The target is a DUF1902 domain-containing protein from Candidatus Competibacteraceae, possibly a single domain of it: MTTLEIRAIWDDEAQVWYSVSDEVPGLCVEARTLDELIDIATALTPELLEANRMTPVDPVQLHITAERTTLAKAA

The starting binder is a 126-residue nanobody: QVQLQESGGGLVQAGGSLRLSCAASERLSLGSVMGWFRQGPGKEREFAAAIPWVLDSTYYADSVKGRFTISRDNDKNTVYLQMNSLKPDDTAVYYCAALLKYSIHRMIKGDGYDYWGQGTQVTVSS

Backbone model:
């Protein structure tokens, strides 16, 4: 099993999630929801690996971590 | 710097066909999306079609679905728009554009595209 790391980061100005990954070159995804970002990254990653001649012999899984900072309501 | 060059525009009778081409001057990032937009007389620019550089999915505006087909040739850094069953309402300047990220919202809205061609005129006579 080959595990690839993808970070999902919330852009507060654009109101979207965007992807960052050193292990999947060319992966540049933007989506309005985290679920949509995961779906797109899952579809794109095998194609990007193949196009970069980086396809592993093992099955690939994505480890996705997400980070978002938000304010708790004050009085 | 990427330059996009459209070709294939012209005058055609209603019901006819045209094929537009758009060549990029350099290899695009594999995560890129290529799109076609159009601006008719007195109208705002609107989405027509888009294709990701490494996926087989295609996206179309409802007004052209079933009549237009977008395709790509990655080896030639070129995207195509086959336009069939043309109508006078299809008269517009057609722009090729490149988006260096995969974003369905930006792809369709035309917001944040990184490169644009200068456009090619398509005129459909009745």
């Amino acid at each position: 099993m080959t595990t690839l790391e993808i970070r999902a980061i919330w852009d507060d100005e654009a109101q979207v999630w965007y992807s960052v990954s050193d292990e999947v070159p060319g992966l540049c995804v933007e989506a309005r929801t985290l679920d949509e970002l995961i779906d797109i990254a899952t579809a794109l990653t095998p194609e990007l690996l193949e196009a970069n001649r980086m396809t592993p012999v093992d099955p690939v899984q994505l480890h996705i971590t997400a980070e978002r900072t938000t304010l708790a309501k004050a009085a | 710097q990427v330059q996009l060059q459209e070709s294939g525009g012209g005058l055609v009778q209603a019901g006819g066909s045209l094929r537009l081409s758009c060549a990029a001057s350099e290899r695009l990032s594999l995560g890129s999306v290529m799109g076609w937009f159009r601006q008719g007389p007195g109208k705002e620019r609107e989405f027509a079609a888009a294709i990701p550089w490494v996926l087989d999915s295609t996206y179309y505006a409802d007004s052209v679905k079933g009549r237009f087909t977008i395709s790509r040739d990655n080896d030639k850094n070129t995207v195509y728009l086959q336009m069939n069953s043309l109508k006078p309402d299809d008269t517009a300047v057609y722009y090729c554009a490149a988006l260096l990220k995969y974003s369905i919202h930006r792809m369709i809205k035309g917001d944040g595209y990184d490169y644009w061609g200068q456009g090619t005129q398509v005129t459909v006579s009745s």

Numbering runs sequentially along each chain and follows no antibody scheme. The site has a strand-and-loop stretch, including Cys28, Glu30 and Arg32, and a helical surface, including Ile40, Leu44, Glu47 and Ala51. The binder's CDR3 runs along the strand, while CDR1 and CDR2 meet the helical surface. Every structure and effect on binding here is computed rather than measured, reflecting how a prediction judges the interface.

## Step 1: His105 to Asp

In CDR3, the binder's His105 lies against the target's Arg32 and hydrogen-bonds to it. In the Asp variant, the binder's predicted hold on the target is essentially unchanged. Asp stays against Arg32 and forms a salt bridge, apparently an even trade here. The starting design remains the running best.

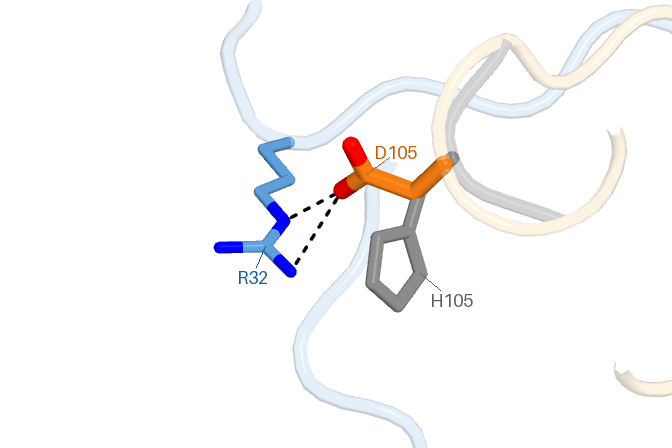
His105 to Asp beside Arg32, with the old side chain gray, the new one orange and the target's residues blue. Here and below, any dashes link polar atoms that lie close in one sampled model; the discussion ignores those that don't recur across predictions.

## Step 2: Ser103 to Lys

Ser103, also in CDR3, touches the target's Glu30 and makes a hydrogen bond with it. In the Lys variant, the modelled interaction is greatly weakened. The binder cannot be placed with confidence. Although Lys complements the charge of Glu30, there may be no room for so long a side chain.

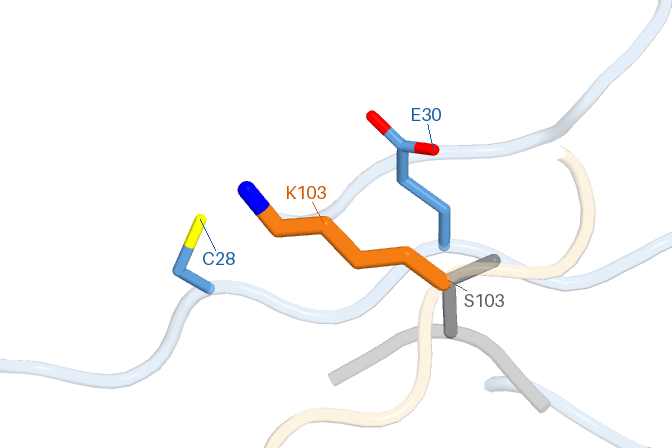
Ser103 to Lys, with the target's Cys28 and Glu30.

## Step 3: Leu30 to Trp

The binder's Leu30, in CDR1, rests on the target's Ala51. The computed interaction made by the Trp variant gains strength over the running best. Trp keeps that contact, and the binder's Leu55 now also reaches the target's Ala43. The broad indole probably covers the small alanine more fully and seats the binder better. Trp30 is carried forward.

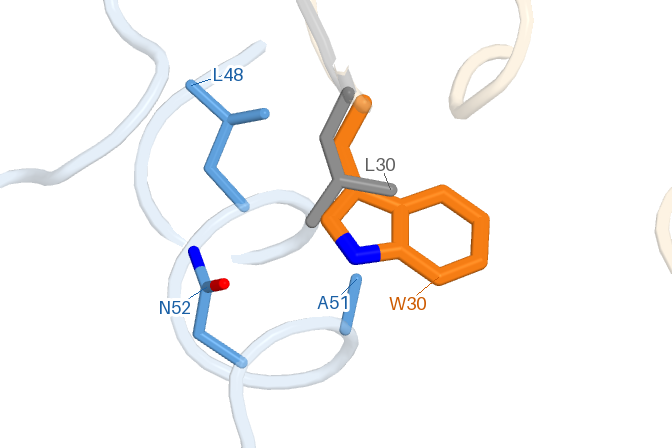
Leu30 to Trp, with the target's Leu48, Ala51 and Asn52.

## Step 4: Tyr102 to Phe

Tyr102 of CDR3 makes main-chain hydrogen bonds with the backbone of the target's Cys28 and Glu30, and leans on Ile40 and Leu44. Phe, compared with the running best, is predicted to reduce affinity sharply. No reliable pose emerges. Only the hydroxyl is removed, and the contacts do not explain so large a loss.

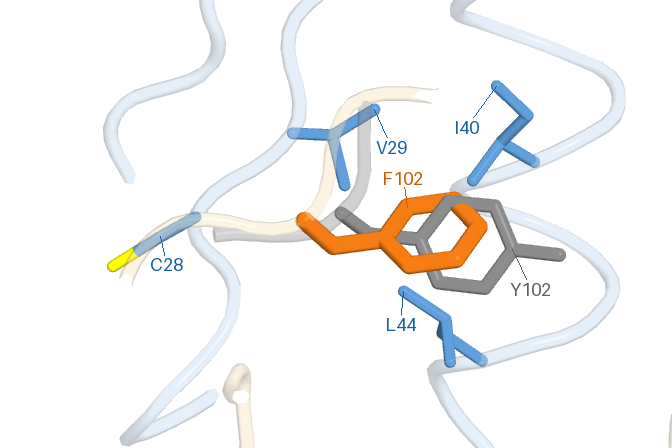
Tyr102 to Phe, with the target's Cys28, Val29, Ile40 and Leu44.

## Step 5: Ser29 to Arg

Ser29 in CDR1 only grazes the target's Gly26. In the Arg variant, the binder's predicted hold is weaker. Arg finds no lasting partner, and the binder's Leu55 loses its contact with the target's Ala43, which suggests a small shift in how the binder sits.

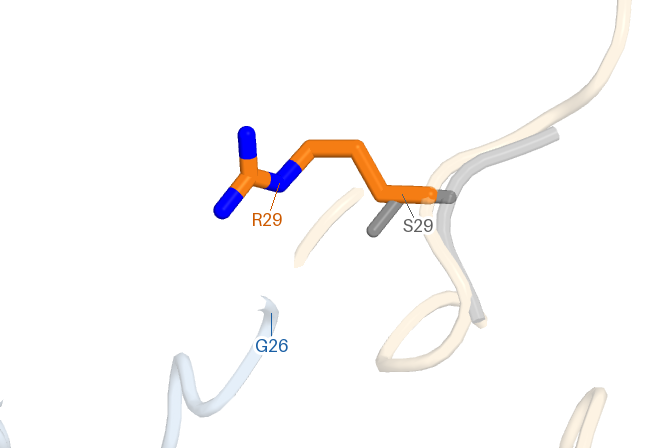
Ser29 to Arg, with the target's Gly26.

## Step 6: Ser103 to Gly

This substitution removes the binder side chain that meets the target's Glu30. In the Gly variant, the modelled interaction is severely weakened. The binder's placement becomes uncertain. Losing the hydrogen bond and loosening the CDR3 backbone could both contribute.

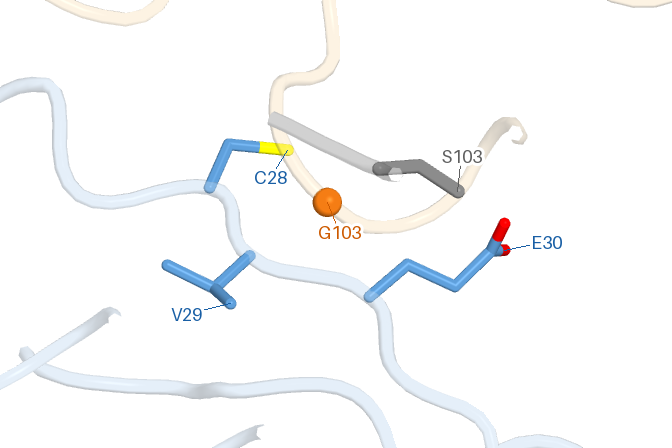
Ser103 to Gly, laid onto the earlier design's pose, with the target's Cys28, Val29 and Glu30.

## Step 7: Leu55 to Gln

Leu55, in CDR2, sits against Ala43 and Leu44 on the target's helical surface. The computed interaction made by the Gln variant loses a great deal of strength against the running best. There is no dependable pose to inspect, but a polar amide is plausibly a poor match for two nonpolar side chains.

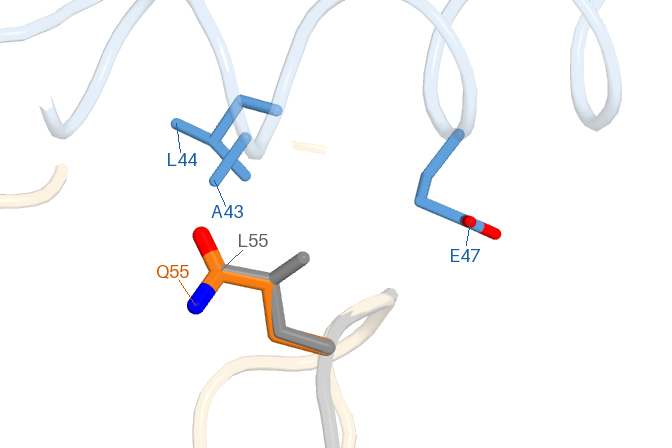
Leu55 to Gln, superposed on the earlier design's pose, with the target's Ala43, Leu44 and Glu47.

## Step 8: Leu55 to Asp

The same leucine, covering the target's Ala43 and Leu44, now gives way to a short acid. Asp is predicted to reduce affinity relative to the running best. It keeps Leu44 but loses Ala43, while the binder's Val54 picks up the target's Leu48. That extra contact may be why Asp costs less than Gln.

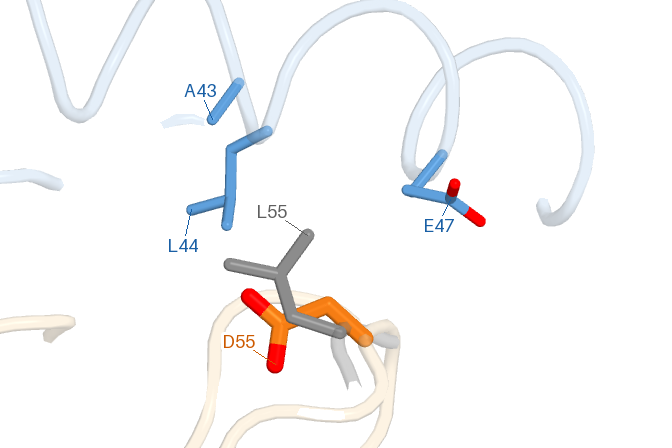
Leu55 to Asp, with the target's Ala43, Leu44 and Glu47.

## Step 9: Leu55 to Ile

Here the binder residue over the target's Ala43 and Leu44 is exchanged for its isomer. In the Ile variant, the binder's predicted hold is far weaker. The complex has no well-defined arrangement. Hydrophobicity alone seems insufficient, and the position probably depends on the shape of leucine, which branches farther from the backbone.

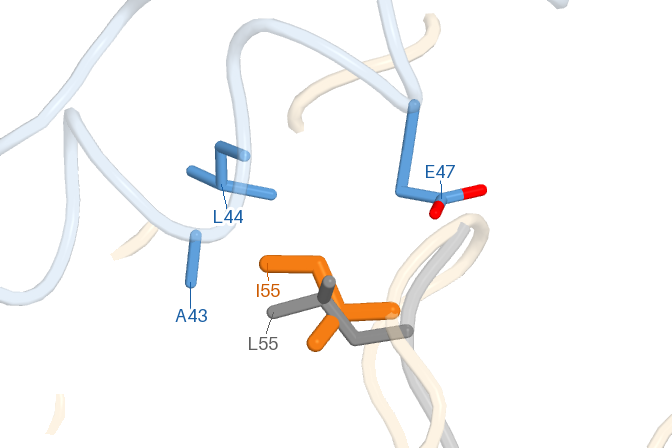
Leu55 to Ile, laid onto the earlier design's pose, with the target's Ala43, Leu44 and Glu47.

## Step 10: Ser103 to Arg

The binder's Ser103, hydrogen-bonded to the target's Glu30, is replaced by a long, basic residue. In the Arg variant, the modelled interaction is greatly weakened. As with Lys, no trustworthy pose results, so bulk likely outweighs any attraction to the glutamate.

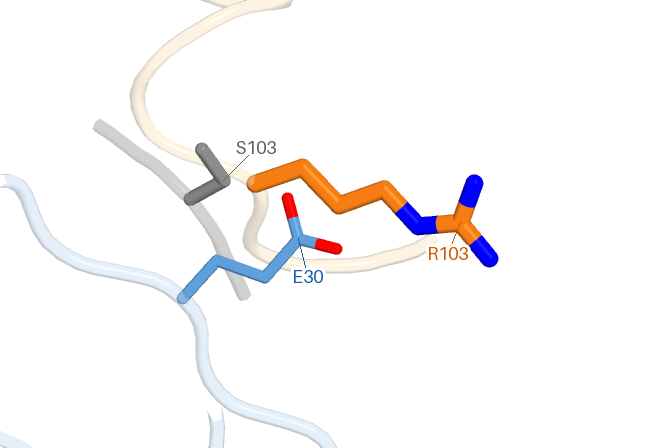
Ser103 to Arg, with the target's Glu30.

## Step 11: Tyr102 to Gln

The binder's Tyr102 pairs with the target's backbone at Cys28 and Glu30 and contacts Ile40 and Leu44. The computed interaction made by the Gln variant falls far below that of the running best. The binder is not reliably positioned. Gln could in principle make the same backbone bonds, so the missing ring is a plausible cause, though even Phe fares badly in this background.

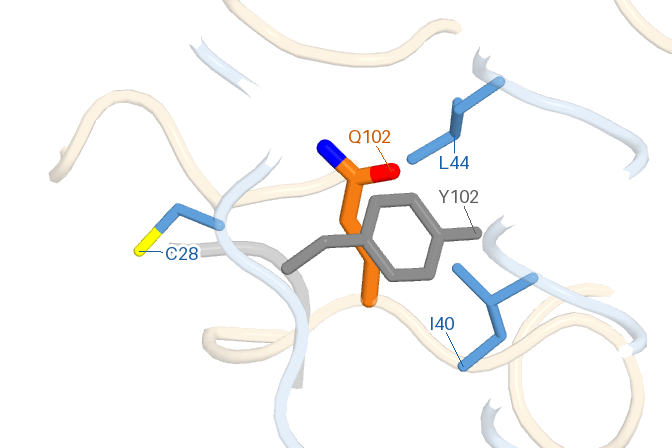
Tyr102 to Gln, with the target's Cys28, Ile40 and Leu44.

## Step 12: Leu28 to Ile

The binder's Leu28 lies in CDR1 and has no consistent contact with the target. Ile, compared with the running best, is predicted to enhance affinity. It makes no consistent contact either, so the contacts leave the gain unexplained; an effect on the shape of CDR1 is one possibility. Ile28 is carried forward with Trp30.

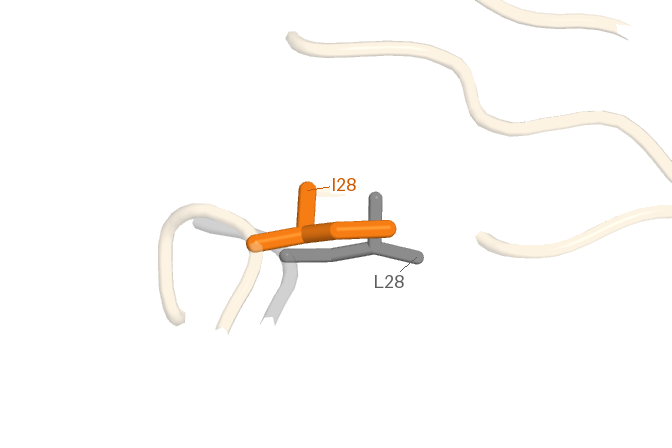
Leu28 to Ile, with no target residue close enough to be drawn.

## Step 13: Arg106 to Tyr

Arg106 of CDR3 lies against the target's Glu30 and forms a salt bridge with it. In the Tyr variant, the binder's predicted hold is much weaker. Tyr only brushes the target's Ala14 and Glu30, and the binder's Ser103 loses its hydrogen bond to Glu30. Arg seems both to supply the complementary charge and to support the neighbouring contact.

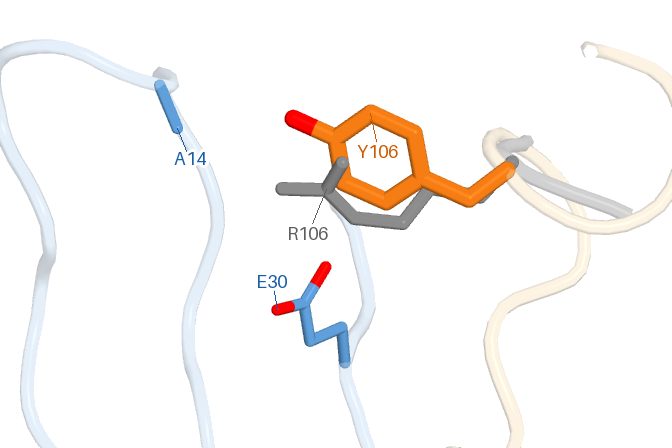
Arg106 to Tyr, with the target's Ala14 and Glu30.

## Step 14: Gly31 to Ser

Gly31 in CDR1 makes glancing contact with the target's Gly26 and Leu48. In the Ser variant, the modelled interaction is severely weakened. Yet Ser hydrogen-bonds to the backbone of the target's Gly26 and Cys28 and rests against Cys28, while the binder's Trp30 and His105 gain contacts with the target's Leu48 and Glu30, respectively. These additions do not explain the loss. Perhaps glycine permits a loop conformation or close approach that serine strains.

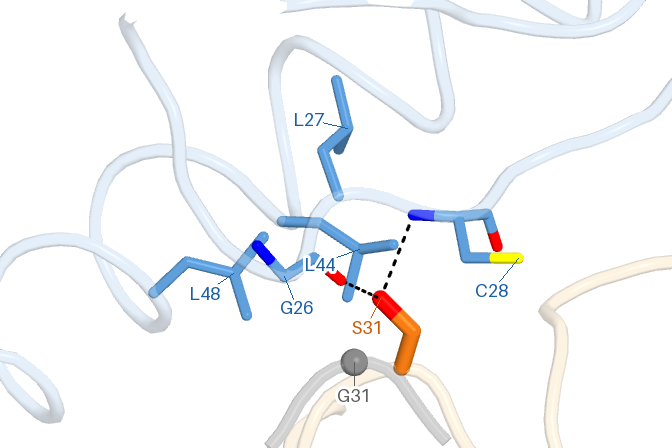
Gly31 to Ser, with the target's Gly26, Leu27, Cys28, Leu44 and Leu48.

## Step 15: His105 to Asp

With Ile28 and Trp30 in place, the binder's His105 no longer has a stable contact with the target. The computed interaction made by the Asp variant gains strength over the running best. Asp forms a salt bridge with the target's Arg32, although the binder's Ser103 eases away from Glu30. In step 1 this bridge replaces an existing hydrogen bond, whereas here it engages an idle position, which may explain the difference. Asp105 is carried forward.

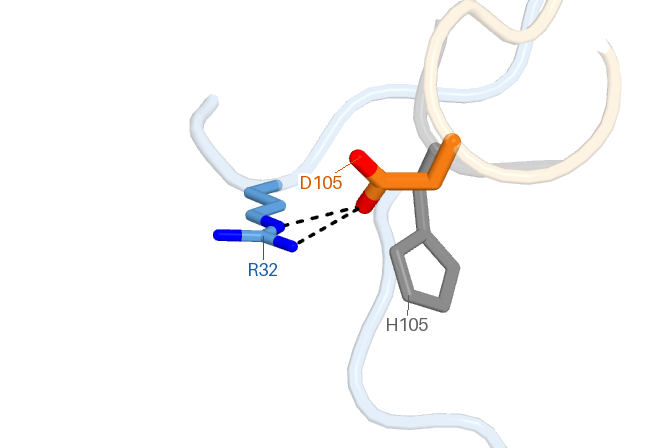
His105 to Asp, with the target's Arg32.

## Step 16: Tyr102 to Phe

The binder's Tyr102 now touches the target's Val29 as well as Ile40 and Leu44, and retains its backbone bonds to Cys28 and Glu30. Phe, compared with the running best, is predicted to roughly preserve affinity. All those contacts survive, so the hydroxyl looks dispensable here. The contrast with step 4 suggests that the binder tolerates more once Ile28 and Asp105 are present. The running best keeps Tyr.

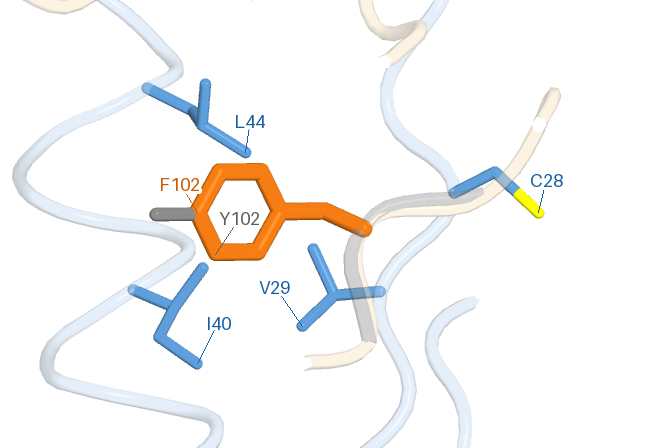
Tyr102 to Phe, with the target's Cys28, Val29, Ile40 and Leu44.

## Step 17: Trp30 to Ile

The binder's Trp30 covers the target's Ala51 and, by this stage, also hydrogen-bonds to its backbone. In the Ile variant, the binder's predicted hold is far weaker. Ile touches the target's Leu48 instead, and both Ala51 interactions are gone. Like the original Leu, it lacks the broad surface and ring NH of Trp, which probably accounts for the preference.

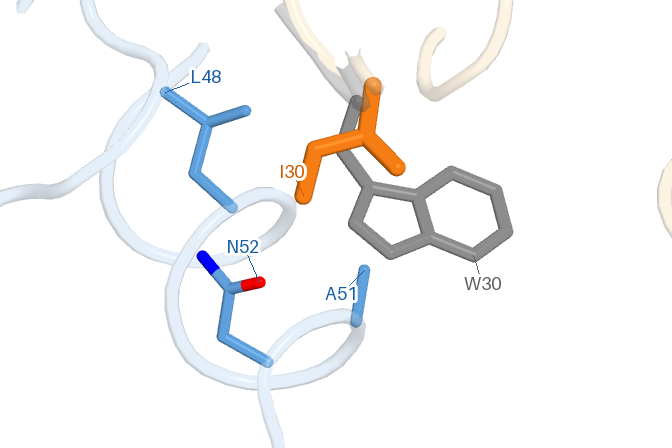
Trp30 to Ile, with the target's Leu48, Ala51 and Asn52.

## Step 18: Asp105 to Pro

The binder's Asp105 is paired with the target's Arg32 in a salt bridge. In the Pro variant, the modelled interaction is weakened. Pro lies against Arg32 but offers no opposite charge, the likely source of the loss, and it may also constrain the loop.

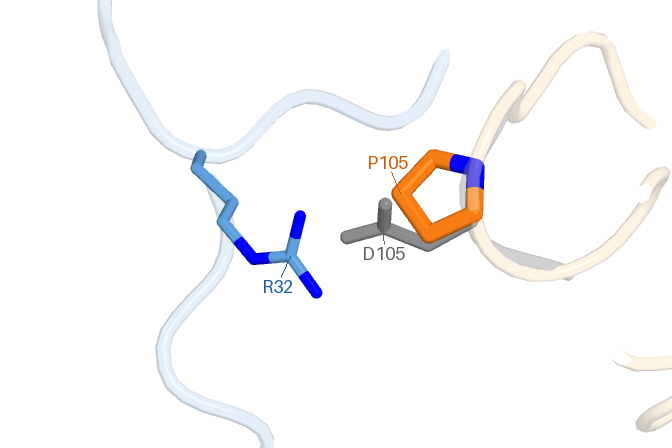
Asp105 to Pro, with the target's Arg32.

## Step 19: Ser103 to Tyr

In the running best, the binder's Ser103 makes only slight contact with the target's Glu30. The computed interaction made by the Tyr variant loses a great deal of strength. No convincing pose is found. Since serine contributes so little direct contact at this stage, crowding or distortion of CDR3 is a likelier cause than a lost bond.

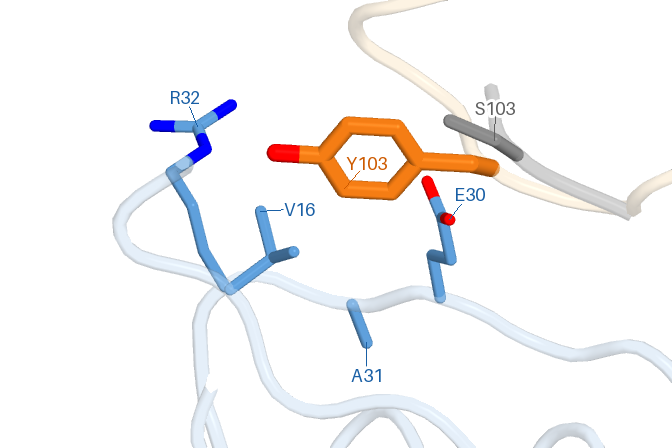
Ser103 to Tyr, with the target's Val16, Glu30, Ala31 and Arg32.

## The overall best design

The best design combines Leu28 to Ile, Leu30 to Trp and His105 to Asp. It is predicted to bind far better than the start, and its interface is modelled with confidence.

Its sequence is: QVQLQESGGGLVQAGGSLRLSCAASERISWGSVMGWFRQGPGKEREFAAAIPWVLDSTYYADSVKGRFTISRDNDKNTVYLQMNSLKPDDTAVYYCAALLKYSIDRMIKGDGYDYWGQGTQVTVSS

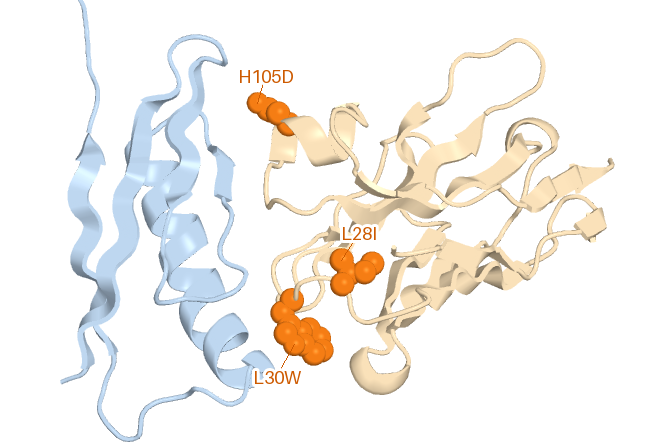
The whole final complex, with the target pale blue, the binder pale orange and the side chains that differ from the start as orange spheres.

## What this target wants from a binder

Along the strand, the predictions favor backbone pairing backed by complementary charges. Binder position 102 bonds to the main chain of the target's Cys28 and Glu30 and sets an aromatic residue against Val29, Ile40 and Leu44. Tyr is the safer choice, as Phe matches it only in the final background. The binder's Lys101 and Arg106 both form salt bridges with the target's Glu30, and Asp105 pairs with the target's Arg32. Between them, position 103 favors Ser over both Gly and the bulky Lys, Arg and Tyr.

On the helical surface, the predictions favor hydrophobic side chains of particular shapes. The binder's Trp30 covers the target's Ala51 and bonds to its backbone, and the binder's Leu55 fits against Ala43 and Leu44, with Val54 alongside on the target's Glu47. In CDR1, Ile28 and Gly31 are preferred despite making little or no contact.

The changes to avoid, by these predictions, are losing the charge at binder positions 105 or 106, an aliphatic residue at 30, Gln at 102, Arg at 29, and a polar residue or even Ile at 55. Extra contacts are no assurance of improvement either: Ser31 adds several and is still predicted to bind far more weakly.